# Notebook: a nanobody against a BetR domain-containing protein

An arginine stands out at this site. It lies on a target helix with three acidic residues close by in sequence, so one small patch offers both positive and negative charge. Next to it is a greasy hollow lined by alanines, a leucine, an isoleucine and a phenylalanine. The target is the BetR domain-containing protein from Nocardia puris, and the sequence used may be a single domain of it.

Target sequence: MIMDPIDRSTADAVLLAIRQAGQTQKAVRVAVGIPPTTWRNRVRGIRSFRAHELVRIARHLHIPPGRFLDDLVESVR

The binder is a nanobody, which meets the target through its three variable loops, CDR1, CDR2 and CDR3.

Starting binder sequence: EVQLQASGGGLVQAGGSLRLSCAASRSIESFNRMGWYRQAPGKQRELVASITFFERTKYPDSVKGRFAISRDNAENTVYLQMNSLKPEDTAVYYCNTRDSGGREFWGQGTQVTVSS

Structure prediction before any mutation:
Amino acid sequence: MIMDPIDRSTADAVLLAIRQAGQTQKAVRVAVGIPPTTWRNRVRGIRSFRAHELVRIARHLHIPPGRFLDDLVESVR
Amino acid sequence: EVQLQASGGGLVQAGGSLRLSCAASRSIESFNRMGWYRQAPGKQRELVASITFFERTKYPDSVKGRFAISRDNAENTVYLQMNSLKPEDTAVYYCNTRDSGGREFWGQGTQVTVSS
């Protein structure tokens, strides 16, 4: 399966943010309403996170919603 | 306004190690990216390490495997661990940050001199 490096990088940032917040992936996906299969494909980098998914994750974790985008921009510079 | 204070430079023999510190006047959690640059006399300033808010790191091939950047949010400090130092690593080292608005802040340099 061919995975986009950007999708992999985004998934890594989400997983790191969840760990930094002291939460579990299950707690986050349940809180933001992402089904288990959809979540699995997102965090494995198979499918891109949608913008509204990242916003809801960020709000649940109490970080600025733009932080995922900013982090990605800095990682590819 | 953000103040960055770089320290830890000095004279070291080739093969030695140094750890540079960059202390920020406000929480480093407010920065999207922090990094270290170096400039030797007559050369352009070059990136030697960067770390993003989510702790993703980047290194040029010239230092990869020898230098490691890290951050300590509790101390508002970013570190650069430099191992296996070579004379060509001799330079003034600067720390730099970028905030969410894209503004860049630079610290004063700290001299690193590696003797053969």

Both chains are numbered sequentially as shown, so the nanobody numbers follow no antibody scheme. The arginine is the target's Arg67, and its acidic neighbors are Asp70, Asp71 and Glu74. The structures and binding effects described here are all model predictions, and experiments might show something different. Every edit was made in the binder and compared with the baseline, the best design so far.

## Ser100 to Val

The first baseline was the starting design. Its Ser100, in CDR3, sat near the target's Asp70 with only slight contact. The edit replaced a small polar side chain with a small greasy one.

The variant was expected to be a weaker binder, and the baseline stayed as it was. The model gave no dependable placement for Val100, so contacts cannot explain the result. One possible reason is that valine offers nothing polar to a neighboring acid.

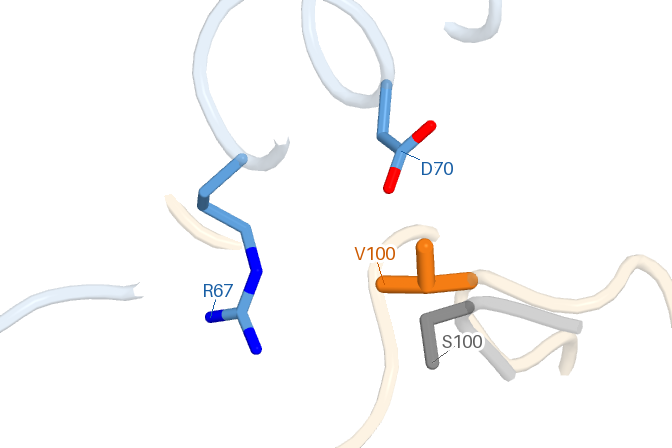
Close-up of Ser100 to Val laid onto the earlier design's pose, with the old side chain gray, the new one orange, and the target's Arg67 and Asp70 blue. Here and below, any dashes link polar atoms that lie close in one sampled model; the description keeps to bonds found in a majority of the models.

## Ser100 to Arg

The same serine, with its slight contact to the target's Asp70, was next exchanged for a long, positively charged side chain.

Predicted affinity increased by a large margin, and Arg100 was carried into the baseline. It formed a salt bridge with the target's Asp70 and lay against the target's Arg67, although that put two positive charges close together. Elsewhere, the binder's Arg56 gained a salt bridge with the target's Asp12, while Asn32 lost its hydrogen bond to Asp70. The new charge pairing is the likely main reason.

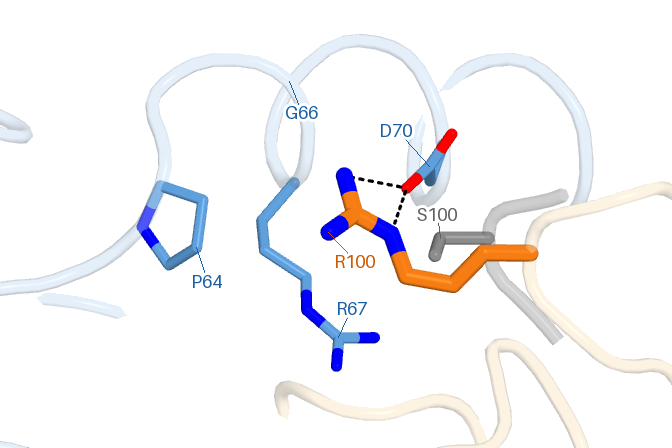
Close-up of Ser100 to Arg, with the target's Pro64, Gly66, Arg67 and Asp70.

## Phe53 to Trp

Phe53, in CDR2, rested against the target's Arg67, and its backbone hydrogen-bonded to the target's Gln20. The edit kept an aromatic side chain but made it larger.

This variant was expected to be a weaker binder, so Phe53 stayed. Trp53 touched the target's Ile63 as well as Arg67, but the backbone hydrogen bond to Gln20 was gone. So was the one from the binder's Lys58 to the backbone of the target's Arg77. The bulkier ring may have disturbed the loop around it.

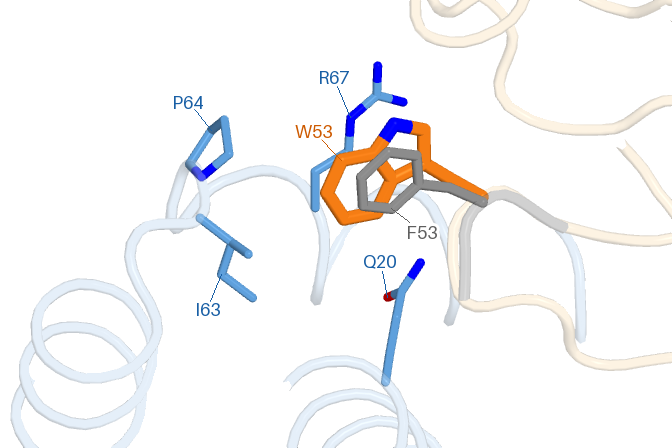
Close-up of Phe53 to Trp, with the target's Gln20, Ile63, Pro64 and Arg67.

## Arg100 to Tyr

In the baseline, Arg100 paired with the target's Asp70 and lay along Arg67. Tyrosine brought an aromatic ring and a hydroxyl group in place of the charge.

Predicted affinity decreased, and Arg100 was kept. Tyr100 touched both target residues and hydrogen-bonded to Arg67. However, the backbones of the binder's Glu29 and Phe31 lost their hydrogen bonds to Arg67, as did the side chain of Asn32. Tyrosine has no positive charge to offer Asp70, which probably mattered.

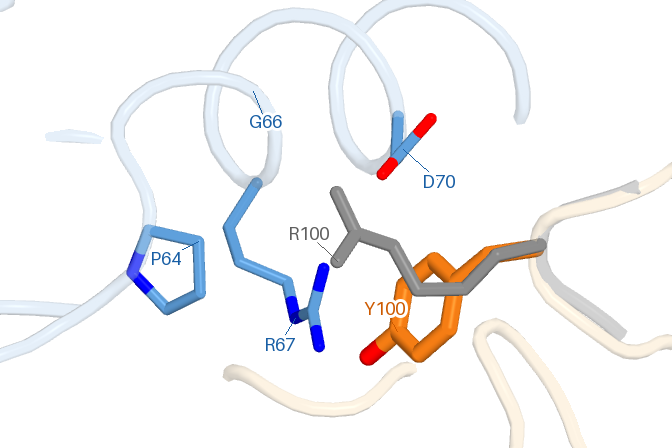
Close-up of Arg100 to Tyr, with the target's Pro64, Gly66, Arg67 and Asp70.

## Arg56 to Tyr

Arg56, in CDR2, formed salt bridges with the target's Asp12 and Asp71. It also hydrogen-bonded to the backbone of Ser9 and touched Leu16 and Ser75. The edit put a neutral aromatic side chain there.

The variant was expected to be a much weaker binder, and the baseline did not change. Tyr56 kept only the contact with the target's Ser75. The backbones of the binder's Phe53 and Phe54 gained hydrogen bonds to Asp71, evidently too little to compensate. Loss of the positive charge between two acids is the likeliest cause.

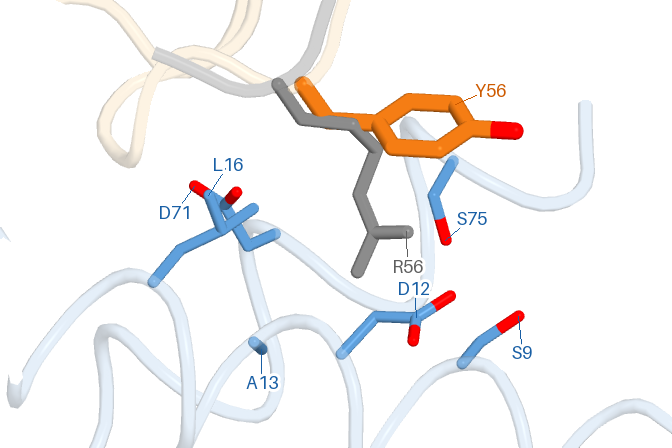
Close-up of Arg56 to Tyr, with the target's Ser9, Asp12, Ala13, Leu16, Asp71 and Ser75.

## Asn32 to Leu

Asn32, in CDR1, hydrogen-bonded to the target's Arg67 and rested against Asp70 and Glu74. Leucine is similar in size but cannot form side-chain hydrogen bonds.

Predicted affinity decreased, and Asn32 remained. Leu32 touched only the target's Glu74. Backbone hydrogen bonds from the binder's Glu29 and Phe31 to Arg67 disappeared too, although Thr52 gained contacts with Glu74 and Ser75. A greasy side chain probably suits this charged patch poorly.

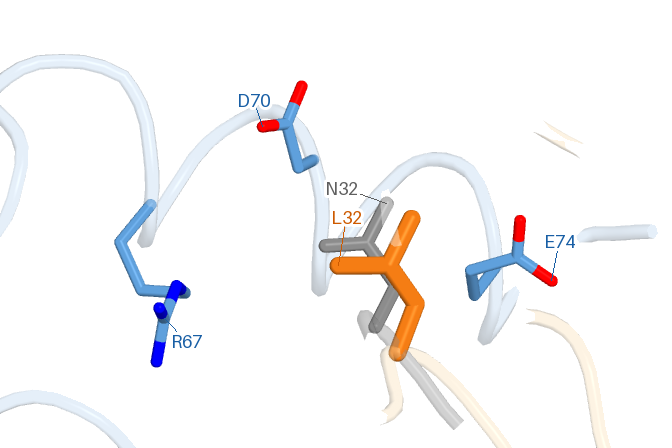
Close-up of Asn32 to Leu, with the target's Arg67, Asp70 and Glu74.

## Glu29 to Ser, Phe54 to Leu, Arg100 to Ser

Three edits were made together. The backbone of Glu29 hydrogen-bonded to the target's Arg67. Phe54 filled the hollow formed by the target's Ala17, Ile63 and Phe68, also touching Arg67 and Asp71. Arg100 held its salt bridge with Asp70.

Together they were expected to give a weaker binder, and none was carried forward. Ser29 kept the backbone hydrogen bond, and Leu54 still touched the target's Ala13, Ala17 and Asp71. Ser100 had no lasting contact. The lost charge at position 100 may have contributed, but the three effects cannot be separated.

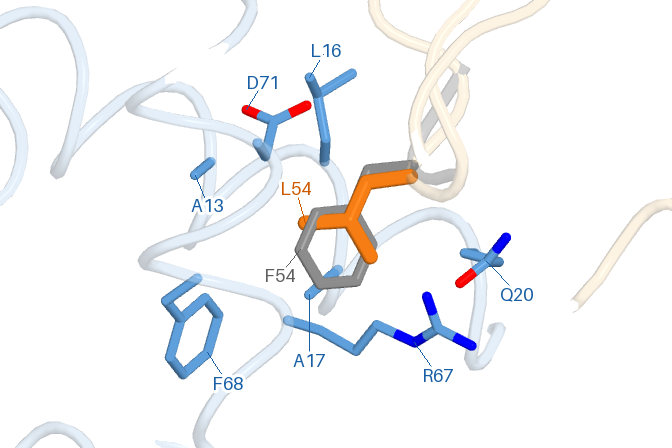
Close-up of the Phe54 to Leu edit from this variant, with the target's Ala13, Leu16, Ala17, Gln20, Arg67, Phe68 and Asp71.

## Arg33 to Phe, Phe54 to Leu, Glu55 to Asp

This variant also combined three edits. Arg33, in CDR1, had a salt bridge with the target's Glu74. Phe54 sat in the greasy hollow, and Glu55 made slight contact with the target's Gln20.

The combination was expected to be a stronger binder, and all three edits joined Arg100 in the baseline. Phe33 still touched the target's Glu74, without the salt bridge. Leu54 met Ala13, Ala17, Phe68 and Asp71, and Asp55 hydrogen-bonded to Gln20. Lys58 lost its hydrogen bond to the backbone of Arg77. The new polar contact at Gln20 may have helped, but no single edit can be given the credit.

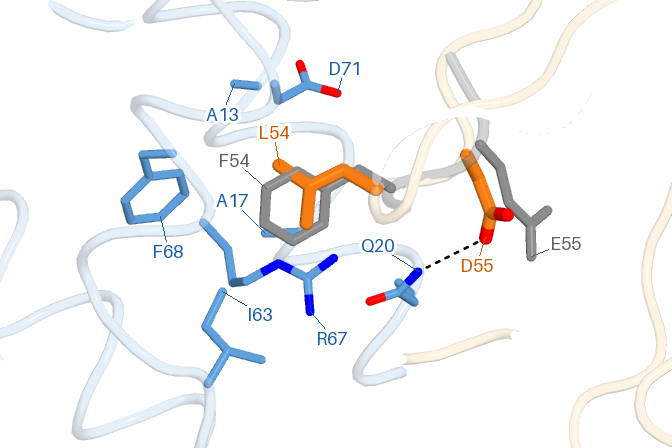
Close-up of Phe54 to Leu and Glu55 to Asp, with the target's Ala13, Ala17, Gln20, Ile63, Arg67, Phe68 and Asp71.

## Ser30 to Gln

Ser30, in CDR1, had no lasting contact with the target. Glutamine is longer but also polar and uncharged.

Predicted affinity was essentially unchanged, and Ser30 was retained. Gln30 came only loosely near the target's Arg67, while the backbone of the binder's Phe31 lost its hydrogen bond to that residue. Exchanging one neutral polar side chain for another at a lightly used position probably changed little.

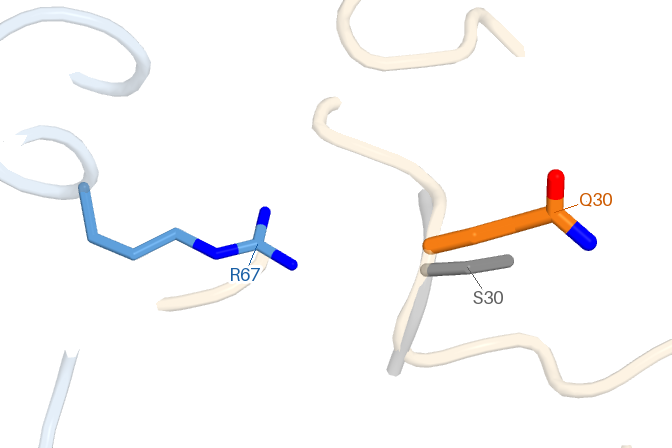
Close-up of Ser30 to Gln, with the target's Arg67.

## Leu54 to Thr

Leu54 now occupied the hollow, touching the target's Ala13, Ala17, Phe68 and Asp71. Threonine is smaller and carries a hydroxyl group.

This variant was expected to be a far weaker binder, so Leu54 stayed. The model could not place Thr54 reliably, and no new contacts can be described. A smaller, more polar side chain would be expected to fill a greasy hollow less well.

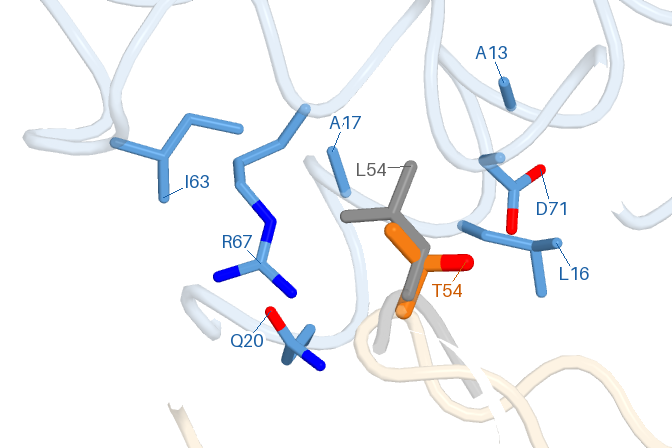
Close-up of Leu54 to Thr laid onto the earlier design's pose, with the target's Ala13, Leu16, Ala17, Gln20, Ile63, Arg67 and Asp71.

## Asn32 to Glu, Phe33 to Leu, Asp55 to Asn

Here Asn32 hydrogen-bonded to the target's Arg67 and touched Asp70 and Glu74. Phe33 also touched Glu74, and Asp55 hydrogen-bonded to Gln20. All three were changed at once.

Predicted affinity decreased sharply, and the baseline was kept. The interface was not modelled reliably enough to show what the new residues did. A negative charge at position 32 could be repelled by the target's Asp70 and Glu74, but the edits were never separated.

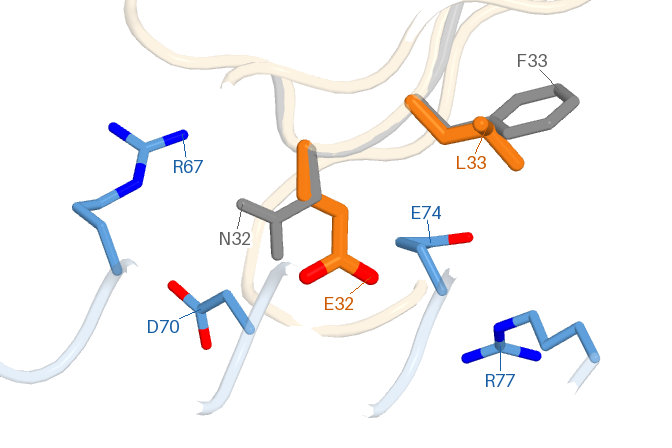
Close-up of Asn32 to Glu and Phe33 to Leu laid onto the earlier design's pose, with the target's Arg67, Asp70, Glu74 and Arg77.

## Arg100 to Asp

Arg100 still formed its salt bridge with the target's Asp70 and lay against Arg67. The edit reversed its charge.

The variant was expected to be a weaker binder, and Arg100 stayed in place. Asp100 made no lasting contact with the target. The backbone hydrogen bond from the binder's Phe31 to Arg67 was lost, along with the contact between Asn32 and Glu74. An acid facing the target's Asp70 would probably be repelled rather than held.

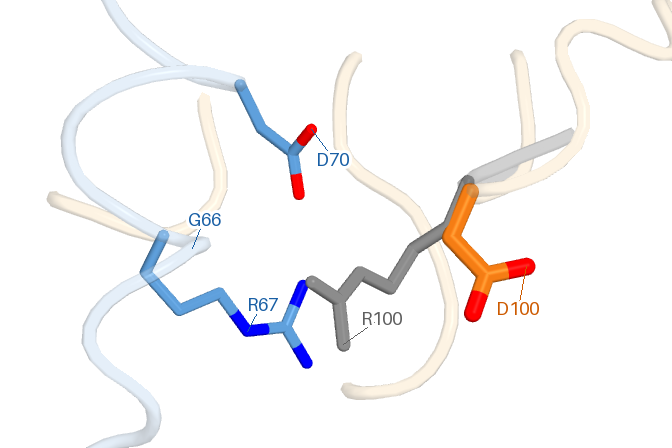
Close-up of Arg100 to Asp, with the target's Gly66, Arg67 and Asp70.

## Phe53 to Tyr, Arg56 to Asn, Arg100 to Leu

Phe53 touched the target's Arg67, and its backbone hydrogen-bonded to Gln20. Arg56 had a salt bridge with Asp71 and hydrogen bonds to Ser9, and Arg100 paired with Asp70. The edits added a hydroxyl group at the first position and removed a positive charge from each of the others.

Predicted affinity decreased by a large margin, and all three edits were dropped. With no trustworthy placement, the new contacts are unknown. Losing two positive charges that faced acids is a plausible cause, though the share of each edit is unclear.

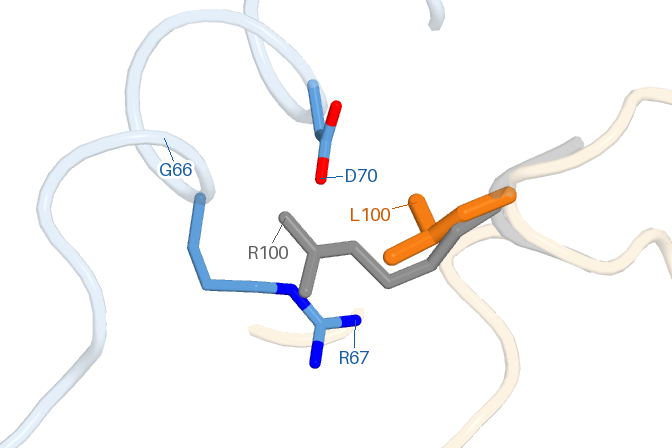
Close-up of the Arg100 to Leu edit from this variant laid onto the earlier design's pose, with the target's Gly66, Arg67 and Asp70.

## Phe31 to Gln

Phe31, in CDR1, reached the target's Arg67 through a backbone hydrogen bond; its ring had no recorded contact. Glutamine replaced the aromatic ring with a polar, uncharged side chain.

The variant was expected to be a stronger binder, and Gln31 entered the baseline. It came only loosely near the target's Arg67. The backbone of the binder's Ser30 gained a hydrogen bond to Arg67, while that of Glu29 lost one. These contacts do not clearly explain the gain; a polar side chain may simply suit a position where the ring was not being used.

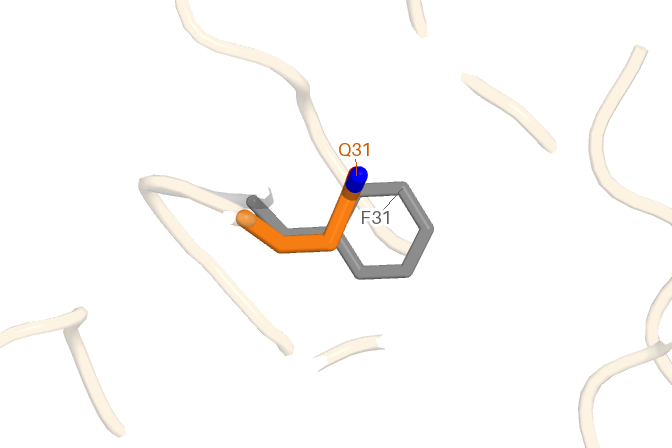
Close-up of Phe31 to Gln, where no target residue is close enough to be drawn.

## Ser30 to Lys, Arg56 to His, Arg98 to His

The backbone of Ser30 now hydrogen-bonded to the target's Arg67. Arg56 bridged Asp12 and Asp71, and Arg98, in CDR3, had a salt bridge with Glu74 while lying close to Arg77. All three were edited.

This was expected to be a far weaker binder, and the baseline was unchanged. The new side chains could not be placed with confidence. Weakened charge pairing at positions 56 and 98 is a reasonable suspicion, but this variant alone cannot assign the loss.

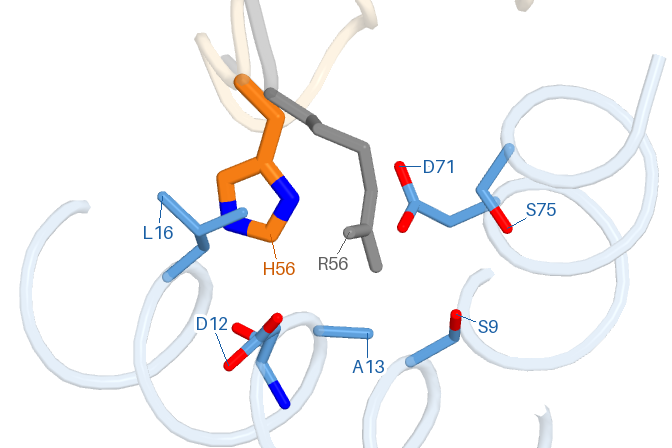
Close-up of the Arg56 to His edit from this variant laid onto the earlier design's pose, with the target's Ser9, Asp12, Ala13, Leu16, Asp71 and Ser75.

## Arg56 to His

The histidine edit was then made alone. Arg56 had its two salt bridges, to the target's Asp12 and Asp71, and its hydrogen bond to the backbone of Ser9.

Predicted affinity again decreased greatly, and Arg56 was kept. His56 touched the target's Ser9, Asp12, Ala13 and Leu16 and hydrogen-bonded to Asp71, so it was far from idle. Histidine is shorter than arginine and often uncharged, so it probably could not replace the paired charges.

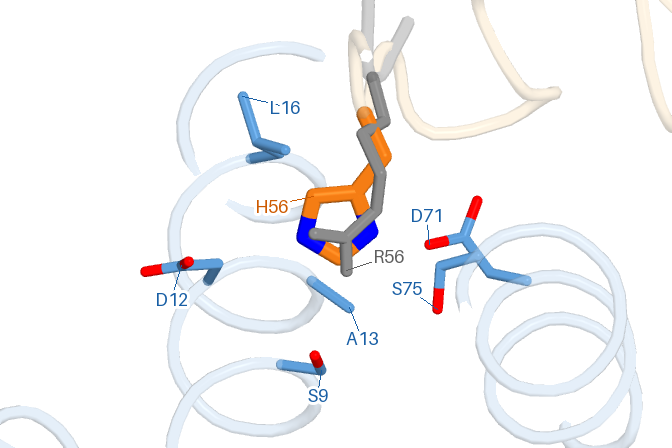
Close-up of Arg56 to His, with the target's Ser9, Asp12, Ala13, Leu16, Asp71 and Ser75.

## Ser30 to Gln, again

This edit was repeated now that Gln31 was present and the backbone of Ser30 hydrogen-bonded to the target's Arg67.

The variant was expected to bind about as well as the baseline, which stayed unchanged. Gln30 kept the backbone hydrogen bond and added one from its side chain to Arg67. The extra bond brought no clear predicted benefit, perhaps because Arg67 already had other polar partners.

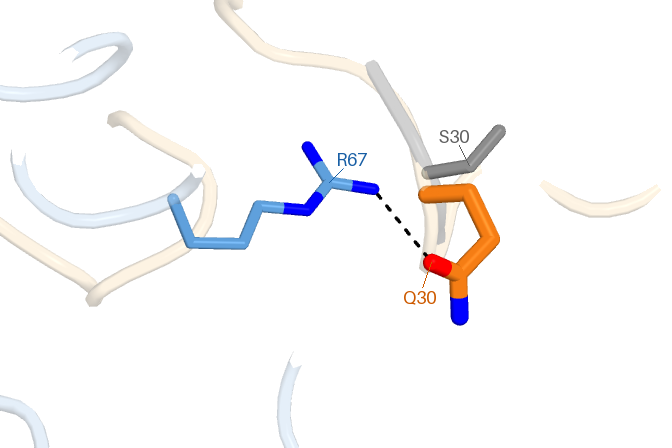
Close-up of Ser30 to Gln on the newer baseline, with the target's Arg67.

## Arg56 to Met

Methionine kept a long side chain at position 56 but removed the charge that paired with the target's Asp12 and Asp71.

The variant was expected to be a much weaker binder, and Arg56 stayed. Met56 touched the target's Ala13 and Leu16. The binder's Thr52 gained contact with Asp71, and the backbone of Leu54 gained a hydrogen bond to it. Greasy contact probably could not make up for the lost charge pairing.

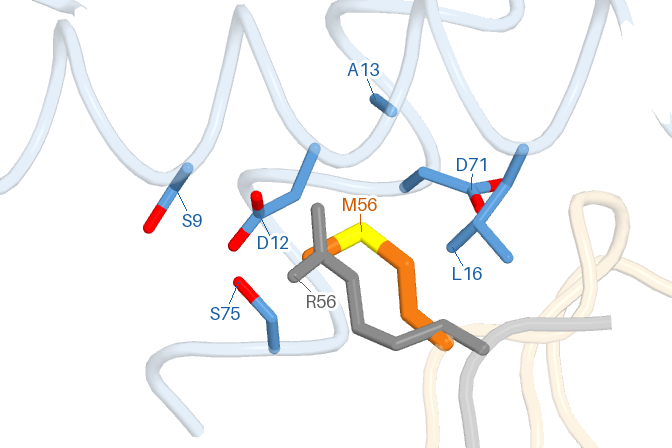
Close-up of Arg56 to Met, with the target's Ser9, Asp12, Ala13, Leu16, Asp71 and Ser75.

## Thr52 to Ser

Thr52, in CDR2, hydrogen-bonded to the target's Asp71. Serine keeps the hydroxyl group but lacks threonine's methyl group.

Predicted affinity decreased, and Thr52 was retained. Ser52 kept the hydrogen bond to the target's Asp71, so the listed contacts do not explain the drop. The missing methyl group may have mattered.

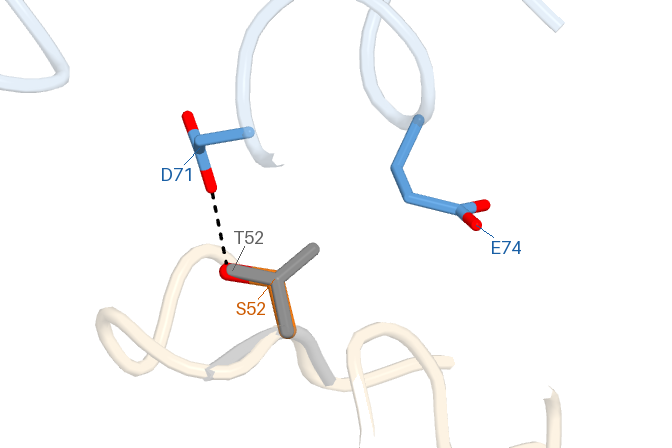
Close-up of Thr52 to Ser, with the target's Asp71 and Glu74.

## The best design

The overall best was the variant that introduced Gln31, which also carried Phe33, Leu54, Asp55 and Arg100. It was expected to be a far stronger binder than the starting design, though its modelled interface is only moderately confident.

Final binder sequence: EVQLQASGGGLVQAGGSLRLSCAASRSIESQNFMGWYRQAPGKQRELVASITFLDRTKYPDSVKGRFAISRDNAENTVYLQMNSLKPEDTAVYYCNTRDRGGREFWGQGTQVTVSS

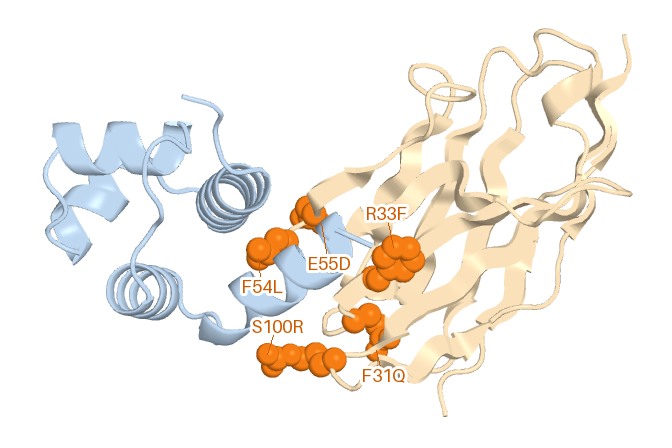
The whole final complex, with the target pale blue, the binder pale orange, and the side chains that differ from the start shown as orange spheres.

## What this target wants from a binder

The predictions favor positive charge placed against the target's acids. Position 56 is the clearest case: arginine sits between Asp12 and Asp71, and tyrosine, histidine and methionine were each predicted to be much worse on their own. Contact or a single hydrogen bond was not enough there. Position 100 also favors arginine, facing Asp70. Serine, tyrosine and aspartate all compared poorly with it, and valine did not improve on the original serine.

The hollow near Ala13, Ala17 and Phe68 favors a greasy side chain at position 54. Threonine looked much worse than leucine, but whether leucine beats phenylalanine is unsettled, because that edit never came alone. At position 53, phenylalanine was preferred to the larger tryptophan.

Around Arg67, a polar, uncharged residue seems to suit position 32. Asparagine was favored over leucine, while the case against glutamate rests on a combined variant. Position 31 favored glutamine over phenylalanine for reasons the contacts leave open, and position 30 accepted serine or glutamine equally. Threonine is preferred at position 52, even though serine kept the same hydrogen bond.

Phe33 and Asp55 belong to the best design, but their separate value is unknown. Arg98 pairs with Glu74 and seems sensible to keep, though it was changed only alongside other residues. Above all, the predictions advise against removing the positive charges at positions 56 and 100, or putting a small polar side chain into the hollow.